Biochemist: The target is an HPt (histidine-containing phosphotransfer) domain-containing protein from Mucilaginibacter.

Target sequence: MSYSKPYNLAMIYAISDNNQEFFEQLISVFADTISKDNELLKETAVKGDWREVGQLAHKMKSSIGHFQVDVLKDTILQLEHYQNSSPDELNAHVRELDRVINDVLVNLKAEFPEIFNQ

Starting minibinder: MEEEEEGEGSSERRKEYIKRIMELLERKFGLSEGDPEYRVFRKFFNSMSNETLEKYLEFLEEYLN

Here is the predicted structure of the unmutated complex.
Amino acid sequence: MSYSKPYNLAMIYAISDNNQEFFEQLISVFADTISKDNELLKETAVKGDWREVGQLAHKMKSSIGHFQVDVLKDTILQLEHYQNSSPDELNAHVRELDRVINDVLVNLKAEFPEIFNQ
Amino acid sequence: MEEEEEGEGSSERRKEYIKRIMELLERKFGLSEGDPEYRVFRKFFNSMSNETLEKYLEFLEEYLN
């Protein structure tokens, strides 16, 4: 099995600086943001509004970067610079983005149930 | 008794790091003061050491480019 976690929390641990409340709020806010942005990006892609997809991809670099989701680094750049790709290629990038982000969210919820449960 | 860390102008360096971090978040990522990410950082900047602020600034400048 060569699967590893789709994220690395080293930066979030570092910036939280041993403050557990800060750490938990960072995880929560970035997970919520990446989830909402992914849903909006998918809806926008269905409409074929690739310019707006590119703007959303640009914004999502923050969440992807803070979670260090390195596997998405190229995918997000291709969506941001949508003009370099065909619509078929862009839709494949959207599917890969969605697959990985859902994997990130599943793994975060499993690792930090207290953050994501009421 | 609070210890003063090595390095003159520690308070000024701190203010500069925070200012630049907020500028990068706004300029590179379109985040505004109303966004939840922004509010989390503003709430907790005081819990970050100068070393942590510097490391985070370097991360924002380099890794996300």

Structural biologist: All the structures and outcomes we discuss are computed, and none is measured.

Biochemist: What do E37S and F59H do to the starting binder?

Structural biologist: Predicted binding is greatly reduced. In the parent, Glu37 on helix 2 lies against target Val29, Phe30 and Thr33, hydrogen-bonding to the threonine, while Phe59 on helix 3 meets target Met11. The variant cannot be placed reliably, so lost nonpolar contact is only a plausible cause.

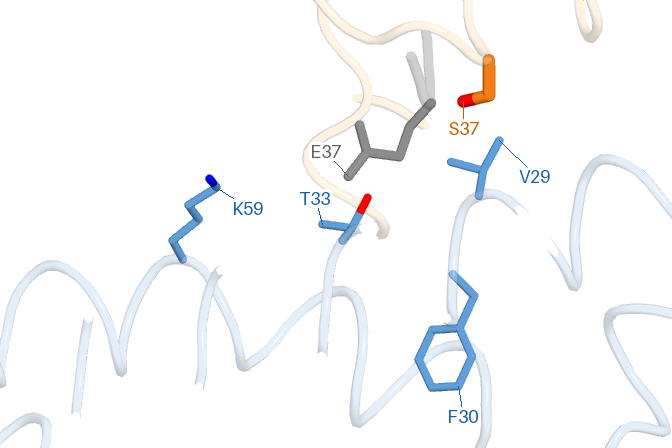
E37S near target Val29, Phe30 and Thr33, with the old side chain gray, the new one orange and target residues blue. These views use one predicted model apiece and draw its polar contacts as dashes; the text goes by what most predictions agree on, which may be fewer bonds.

Biochemist: What about Y56K, in helix 3?

Structural biologist: Predicted binding is essentially unchanged, so the parent stays. Tyrosine touches target Ile15 and hydrogen-bonds to target His66, whereas lysine bonds to the Ile15 backbone. The binder also sits differently, so the two side chains may not be interchangeable.

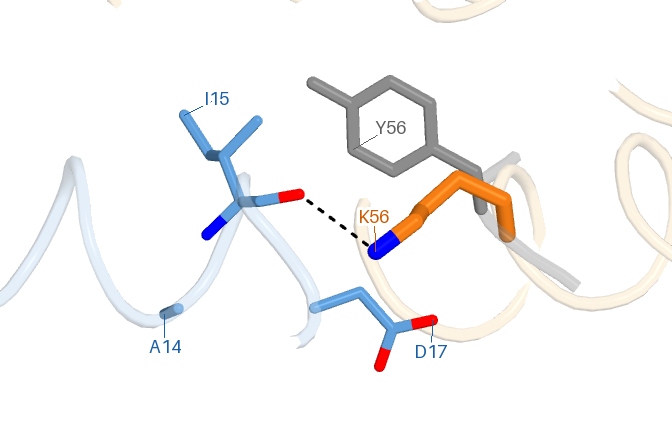
Y56K near target Ala14, Ile15 and Asp17, with the old binder laid onto the new pose.

Biochemist: And V40L with F44Y, both in helix 2?

Structural biologist: This is expected to be a stronger binder, and it becomes the parent. Leu40 keeps valine's contacts with target Phe22, Gln25, Leu26 and Val29, perhaps filling the space better. Tyr44 stays against target Phe22 and adds a hydrogen bond to target Glu21. Binder Asp35 and Glu37 gain salt bridges to target Lys59, although Glu37 loses its bond to target Thr33. Neither substitution can be credited alone.

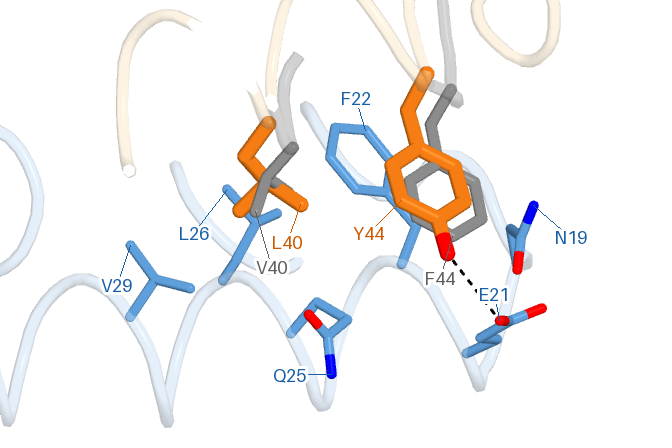
V40L and F44Y among target Glu21, Phe22, Gln25, Leu26 and Val29.

Biochemist: How do F59W and N65D fare?

Structural biologist: The predicted effect is positive, and both carry forward. The larger ring at 59 keeps target Met11 and His66 and trades Gln68 for Gly65, where the absent side chain may leave it room. At the binder's tail, Asp65 grazes target Lys61, whereas asparagine has no lasting contact. Binder Tyr63 also gains a hydrogen bond to the Lys61 backbone.

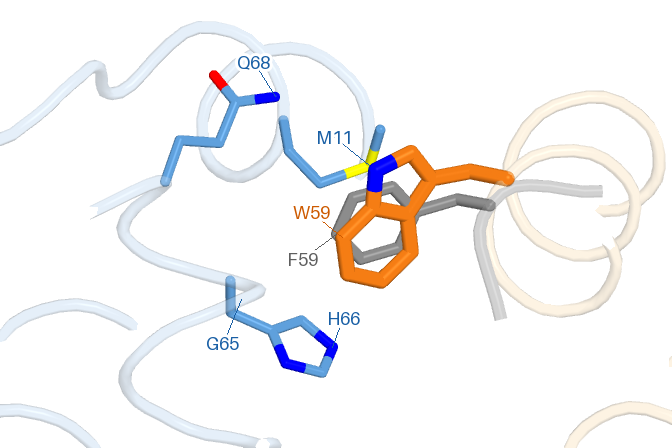
F59W beside target Met11, Gly65, His66 and Gln68.

Biochemist: What happens with D35L and D65E?

Structural biologist: Predicted binding is reduced. At loop position 35, leucine still touches target Lys59 but cannot form aspartate's salt bridge, and Glu65 loses the faint contact with target Lys61. The missing charge pair seems the likelier cause.

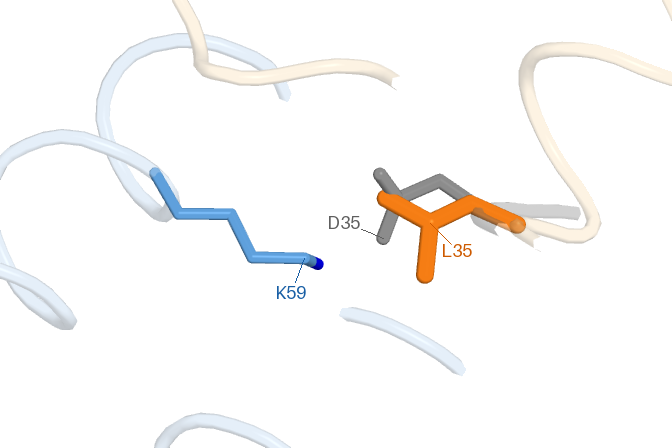
D35L beside target Lys59.

Biochemist: And F29Q together with D35S?

Structural biologist: This is expected to be a much weaker binder. Phe29, on helix 1, rests on target Lys61 and Ser62, while glutamine keeps only Ser62, albeit with a hydrogen bond. Ser35 gives up the salt bridge to target Lys59, and binder Leu31 and Glu37 lose that lysine too. Either substitution could contribute.

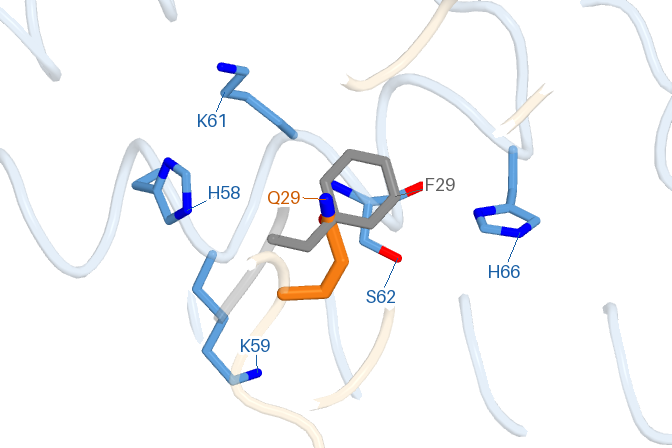
F29Q near target Lys59, Lys61 and Ser62.

Biochemist: What does the trial of R27G and D65Y show?

Structural biologist: The predicted effect is neutral, and neither is kept. Arg27, on helix 1, only brushes target His58, so glycine has little contact to lose. Tyr65 settles against target Lys61 and Lys73, reaching further than aspartate, but the pair brings no net gain.

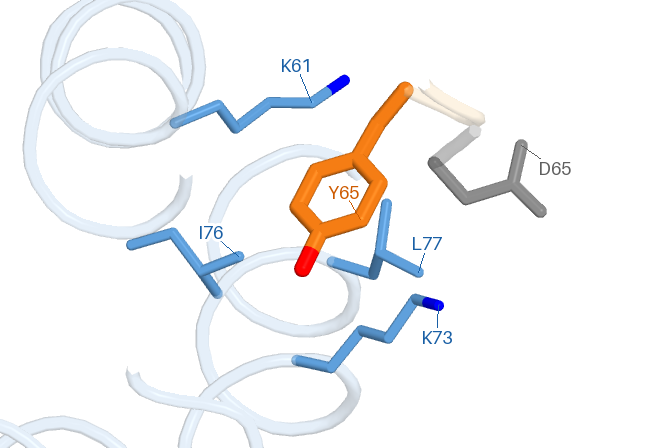
D65Y near target Lys61, Lys73, Ile76 and Leu77.

Biochemist: How about F41Q and M48Q?

Structural biologist: The predicted effect is strongly negative. Phe41, on helix 2, sits among target Ile15, Phe22, Leu26, Phe30 and His66, and Met48 in the following loop also covers Ile15 and Phe22. Polar amides probably suit this greasy patch poorly, though the variant has no dependable bound model to inspect.

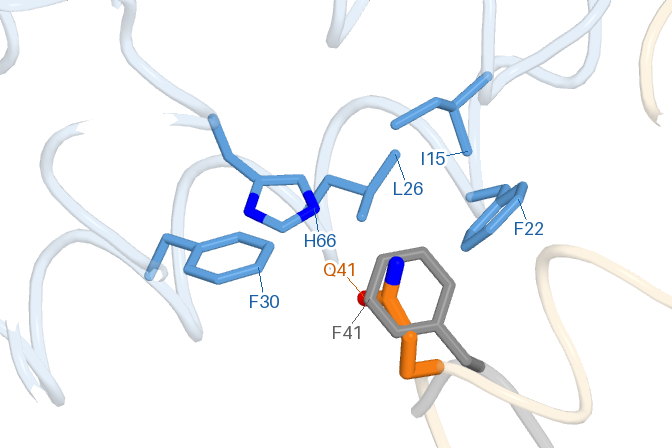
F41Q near target Ile15, Phe22, Leu26 and Phe30, with the variant laid onto the earlier design's pose.

Biochemist: What if F29Q comes with M48L?

Structural biologist: Predicted binding is sharply reduced. Gln29 again retains target Ser62 without Lys61, and Leu48 keeps target Phe22 but exchanges Ile15 for Asp17. Binder Leu31 and Glu37 lose target Lys59 even with Asp35 present, suggesting that the Phe29 ring helps seat this region.

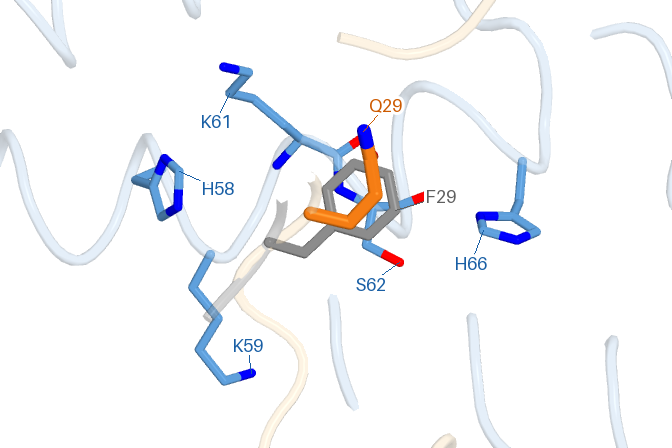
F29Q with target His58, Lys59, Lys61 and Ser62.

Biochemist: What does E37W do alone?

Structural biologist: It is expected to give a far weaker binder. Tryptophan reaches target Leu26, Val29, Phe30 and Phe67 and hydrogen-bonds to target Ser63, but glutamate's salt bridge to Lys59 disappears. Binder Lys28, Leu31 and Phe41 lose target His58, Lys59 and Phe30, respectively. The bulky ring seems to gain contacts at its neighbors' expense.

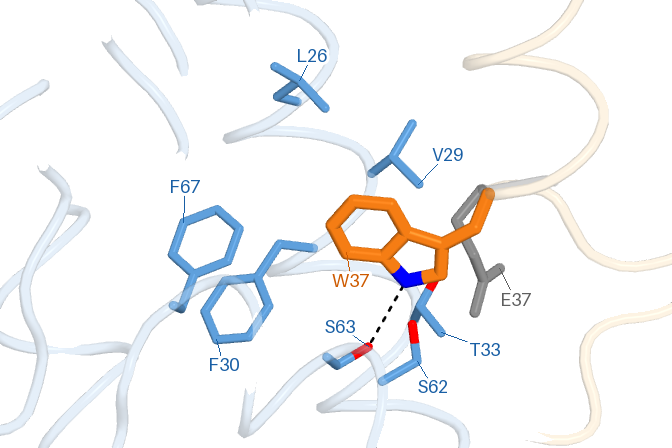
E37W among target Leu26, Val29, Phe30, Ser63 and Phe67.

Biochemist: And I18E, in helix 1?

Structural biologist: Predicted binding is improved, making this the new parent. Neither isoleucine nor glutamate has a persistent contact with the target. Binder Glu37 regains its hydrogen bond to target Thr33, but the contacts do not explain how position 18 exerts its effect.

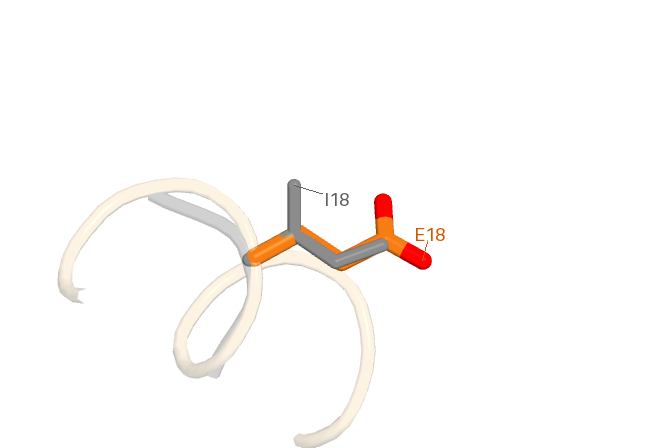
I18E, with no target residue close enough to draw.

Biochemist: How does E37W fare alongside Y63F?

Structural biologist: The predicted effect is negative. Trp37 gives up target Thr33 and Lys59 and moves onto Ile15 and Phe22, which binder Phe41 loses. In the tail, Phe63 still touches target Gly65 but lacks tyrosine's hydrogen bonds to the backbone of target Lys61 and Gly65. Both losses may matter.

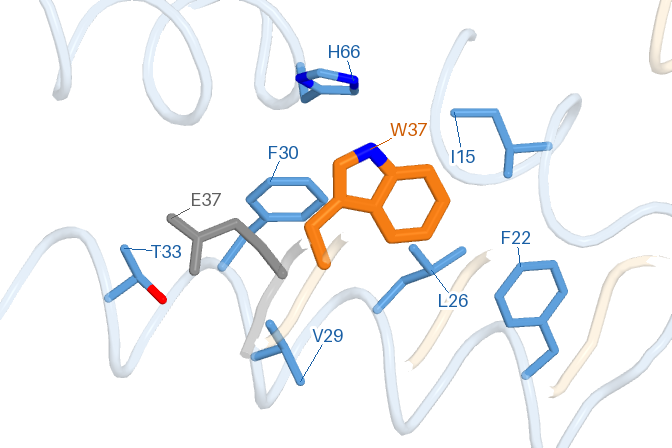
E37W near target Ile15, Phe22, Leu26 and Phe30.

Biochemist: And S11K with E37W?

Structural biologist: Predicted binding is greatly reduced. Position 11, on helix 1, makes no stable target contact either way. Trp37 lies on target Leu26 and Phe30 without glutamate's polar bonds, while binder Phe41 loses target Ile15, Phe22 and Leu26. The two rings may compete for one patch.

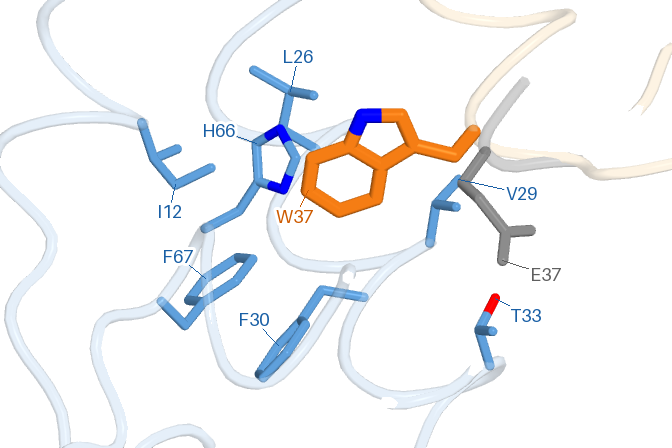
E37W near target Leu26, Phe30 and Thr33.

Biochemist: What comes of M48L and K55E?

Structural biologist: This is expected to be a weaker binder. Leu48 again swaps target Ile15 for Asp17, and binder Phe41 also loses Ile15. On helix 3, Glu55 skims target Ala14, where lysine has no regular partner. Branched leucine may fit less well than flexible methionine, though it is not tried alone.

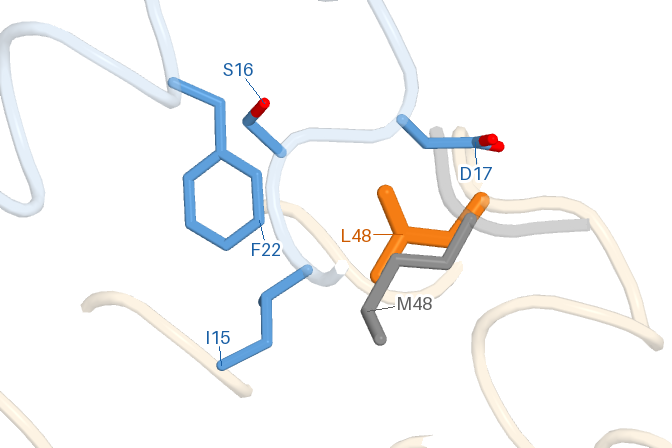
M48L beside target Ile15, Asp17 and Phe22.

Biochemist: What about K28S and P36Y?

Structural biologist: Predicted binding is reduced. Position 28, on helix 1, keeps its backbone hydrogen bond to target His58, and position 36, on helix 2, remains in marginal contact with target Val29. Those contacts do not explain the result, but binder Tyr63 and Leu64 no longer rest against target Lys61, suggesting an indirect effect.

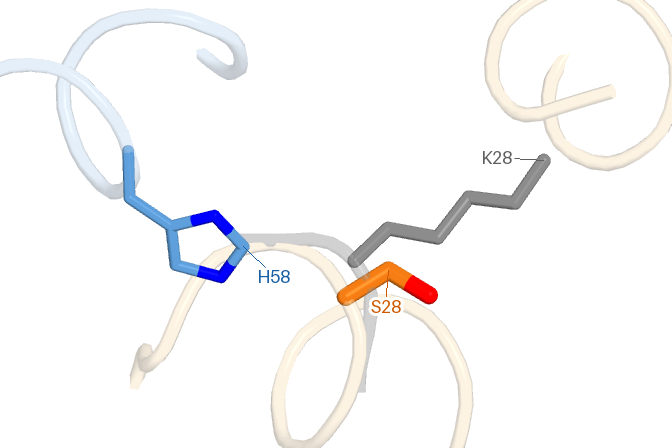
K28S beside target His58.

Biochemist: And S47K, in helix 2?

Structural biologist: Predicted binding is about the same, and the parent keeps serine. Both side chains lie against target Asn19. Binder Leu40 loses target Phe22 and binder Glu37 comes near the like-charged target Asp37, with no evident net cost.

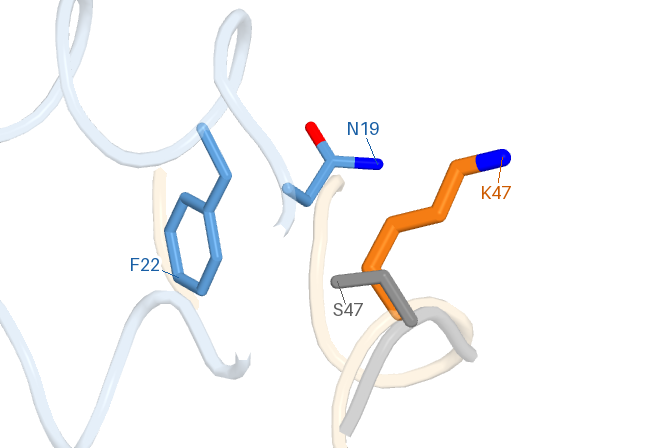
S47K near target Asn19 and Phe22.

Biochemist: What does E37W do alone in the parent carrying Glu18?

Structural biologist: The predicted effect is large and negative. Tryptophan again spreads over target Leu26, Val29, Phe30 and Phe67 and bonds to Ser63, forfeiting glutamate's links to Thr33 and Lys59. Binder Lys28, Leu31 and Phe41 all lose contacts. Since the serine variant also fares badly, glutamate's reach and charge may matter as well as bulk.

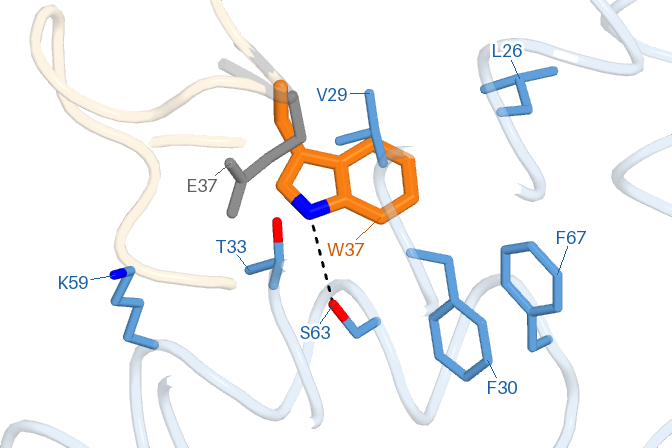
E37W among target Phe30, Thr33, Lys59, Ser63 and Phe67.

Biochemist: How do F29M and Y44P fare?

Structural biologist: The variant is expected to be a much weaker binder. Met29 holds target Ser62 but not Lys61, as glutamine does, so nonpolar character alone may be insufficient. Pro44 retains target Phe22, loses Glu21 and Gln25, and may distort helix 2. Their effects cannot be separated.

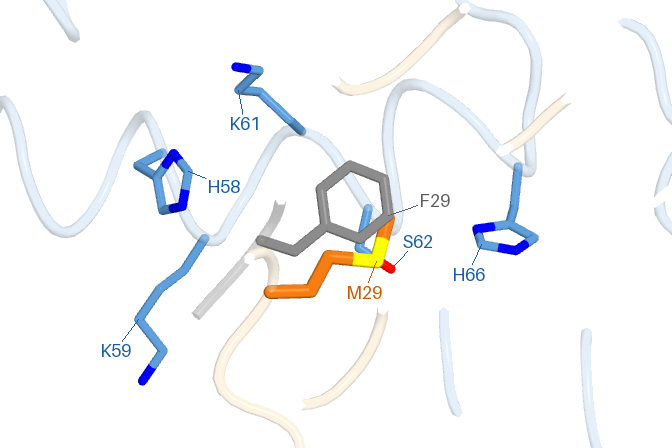
F29M near target Lys59, Lys61 and Ser62.

Biochemist: Which design is best overall?

Structural biologist: The one carrying I18E, V40L, F44Y, F59W and N65D, whose predicted binding is greatly improved over the start.

Its sequence: MEEEEEGEGSSERRKEYEKRIMELLERKFGLSEGDPEYRLFRKYFNSMSNETLEKYLEWLEEYLD

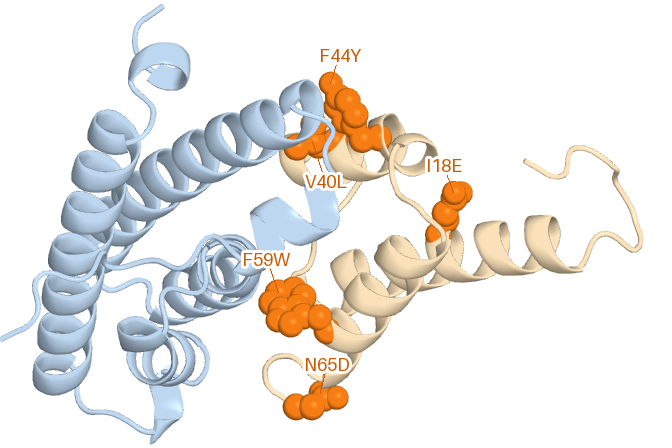
The final complex, with the target pale blue, the binder pale orange and side chains that differ from the start as orange spheres.

Biochemist: What does this target want from a binder?

Structural biologist: The predictions favor nonpolar cover for the patch around target Ile15, Phe22, Leu26 and Phe30, supplied by binder Leu40, Phe41 and Met48. Around it they favor aromatic binder residues: Phe29 against target Lys61 and Ser62, Trp59 against target Met11, Gly65 and His66, and tyrosines at 44 and 63 that hydrogen-bond to target Glu21 and the target backbone. They also favor acidic side chains at binder 35 and 37, facing target Lys59, and glutamate at 18, away from the interface.

The clearest thing to avoid is tryptophan at 37, whose new contacts come with losses elsewhere. On the evidence of paired substitutions, the predictions also disfavor removing the charge at 35 or the ring at 29, and placing glutamine at 41 and 48, leucine at 48 or proline at 44.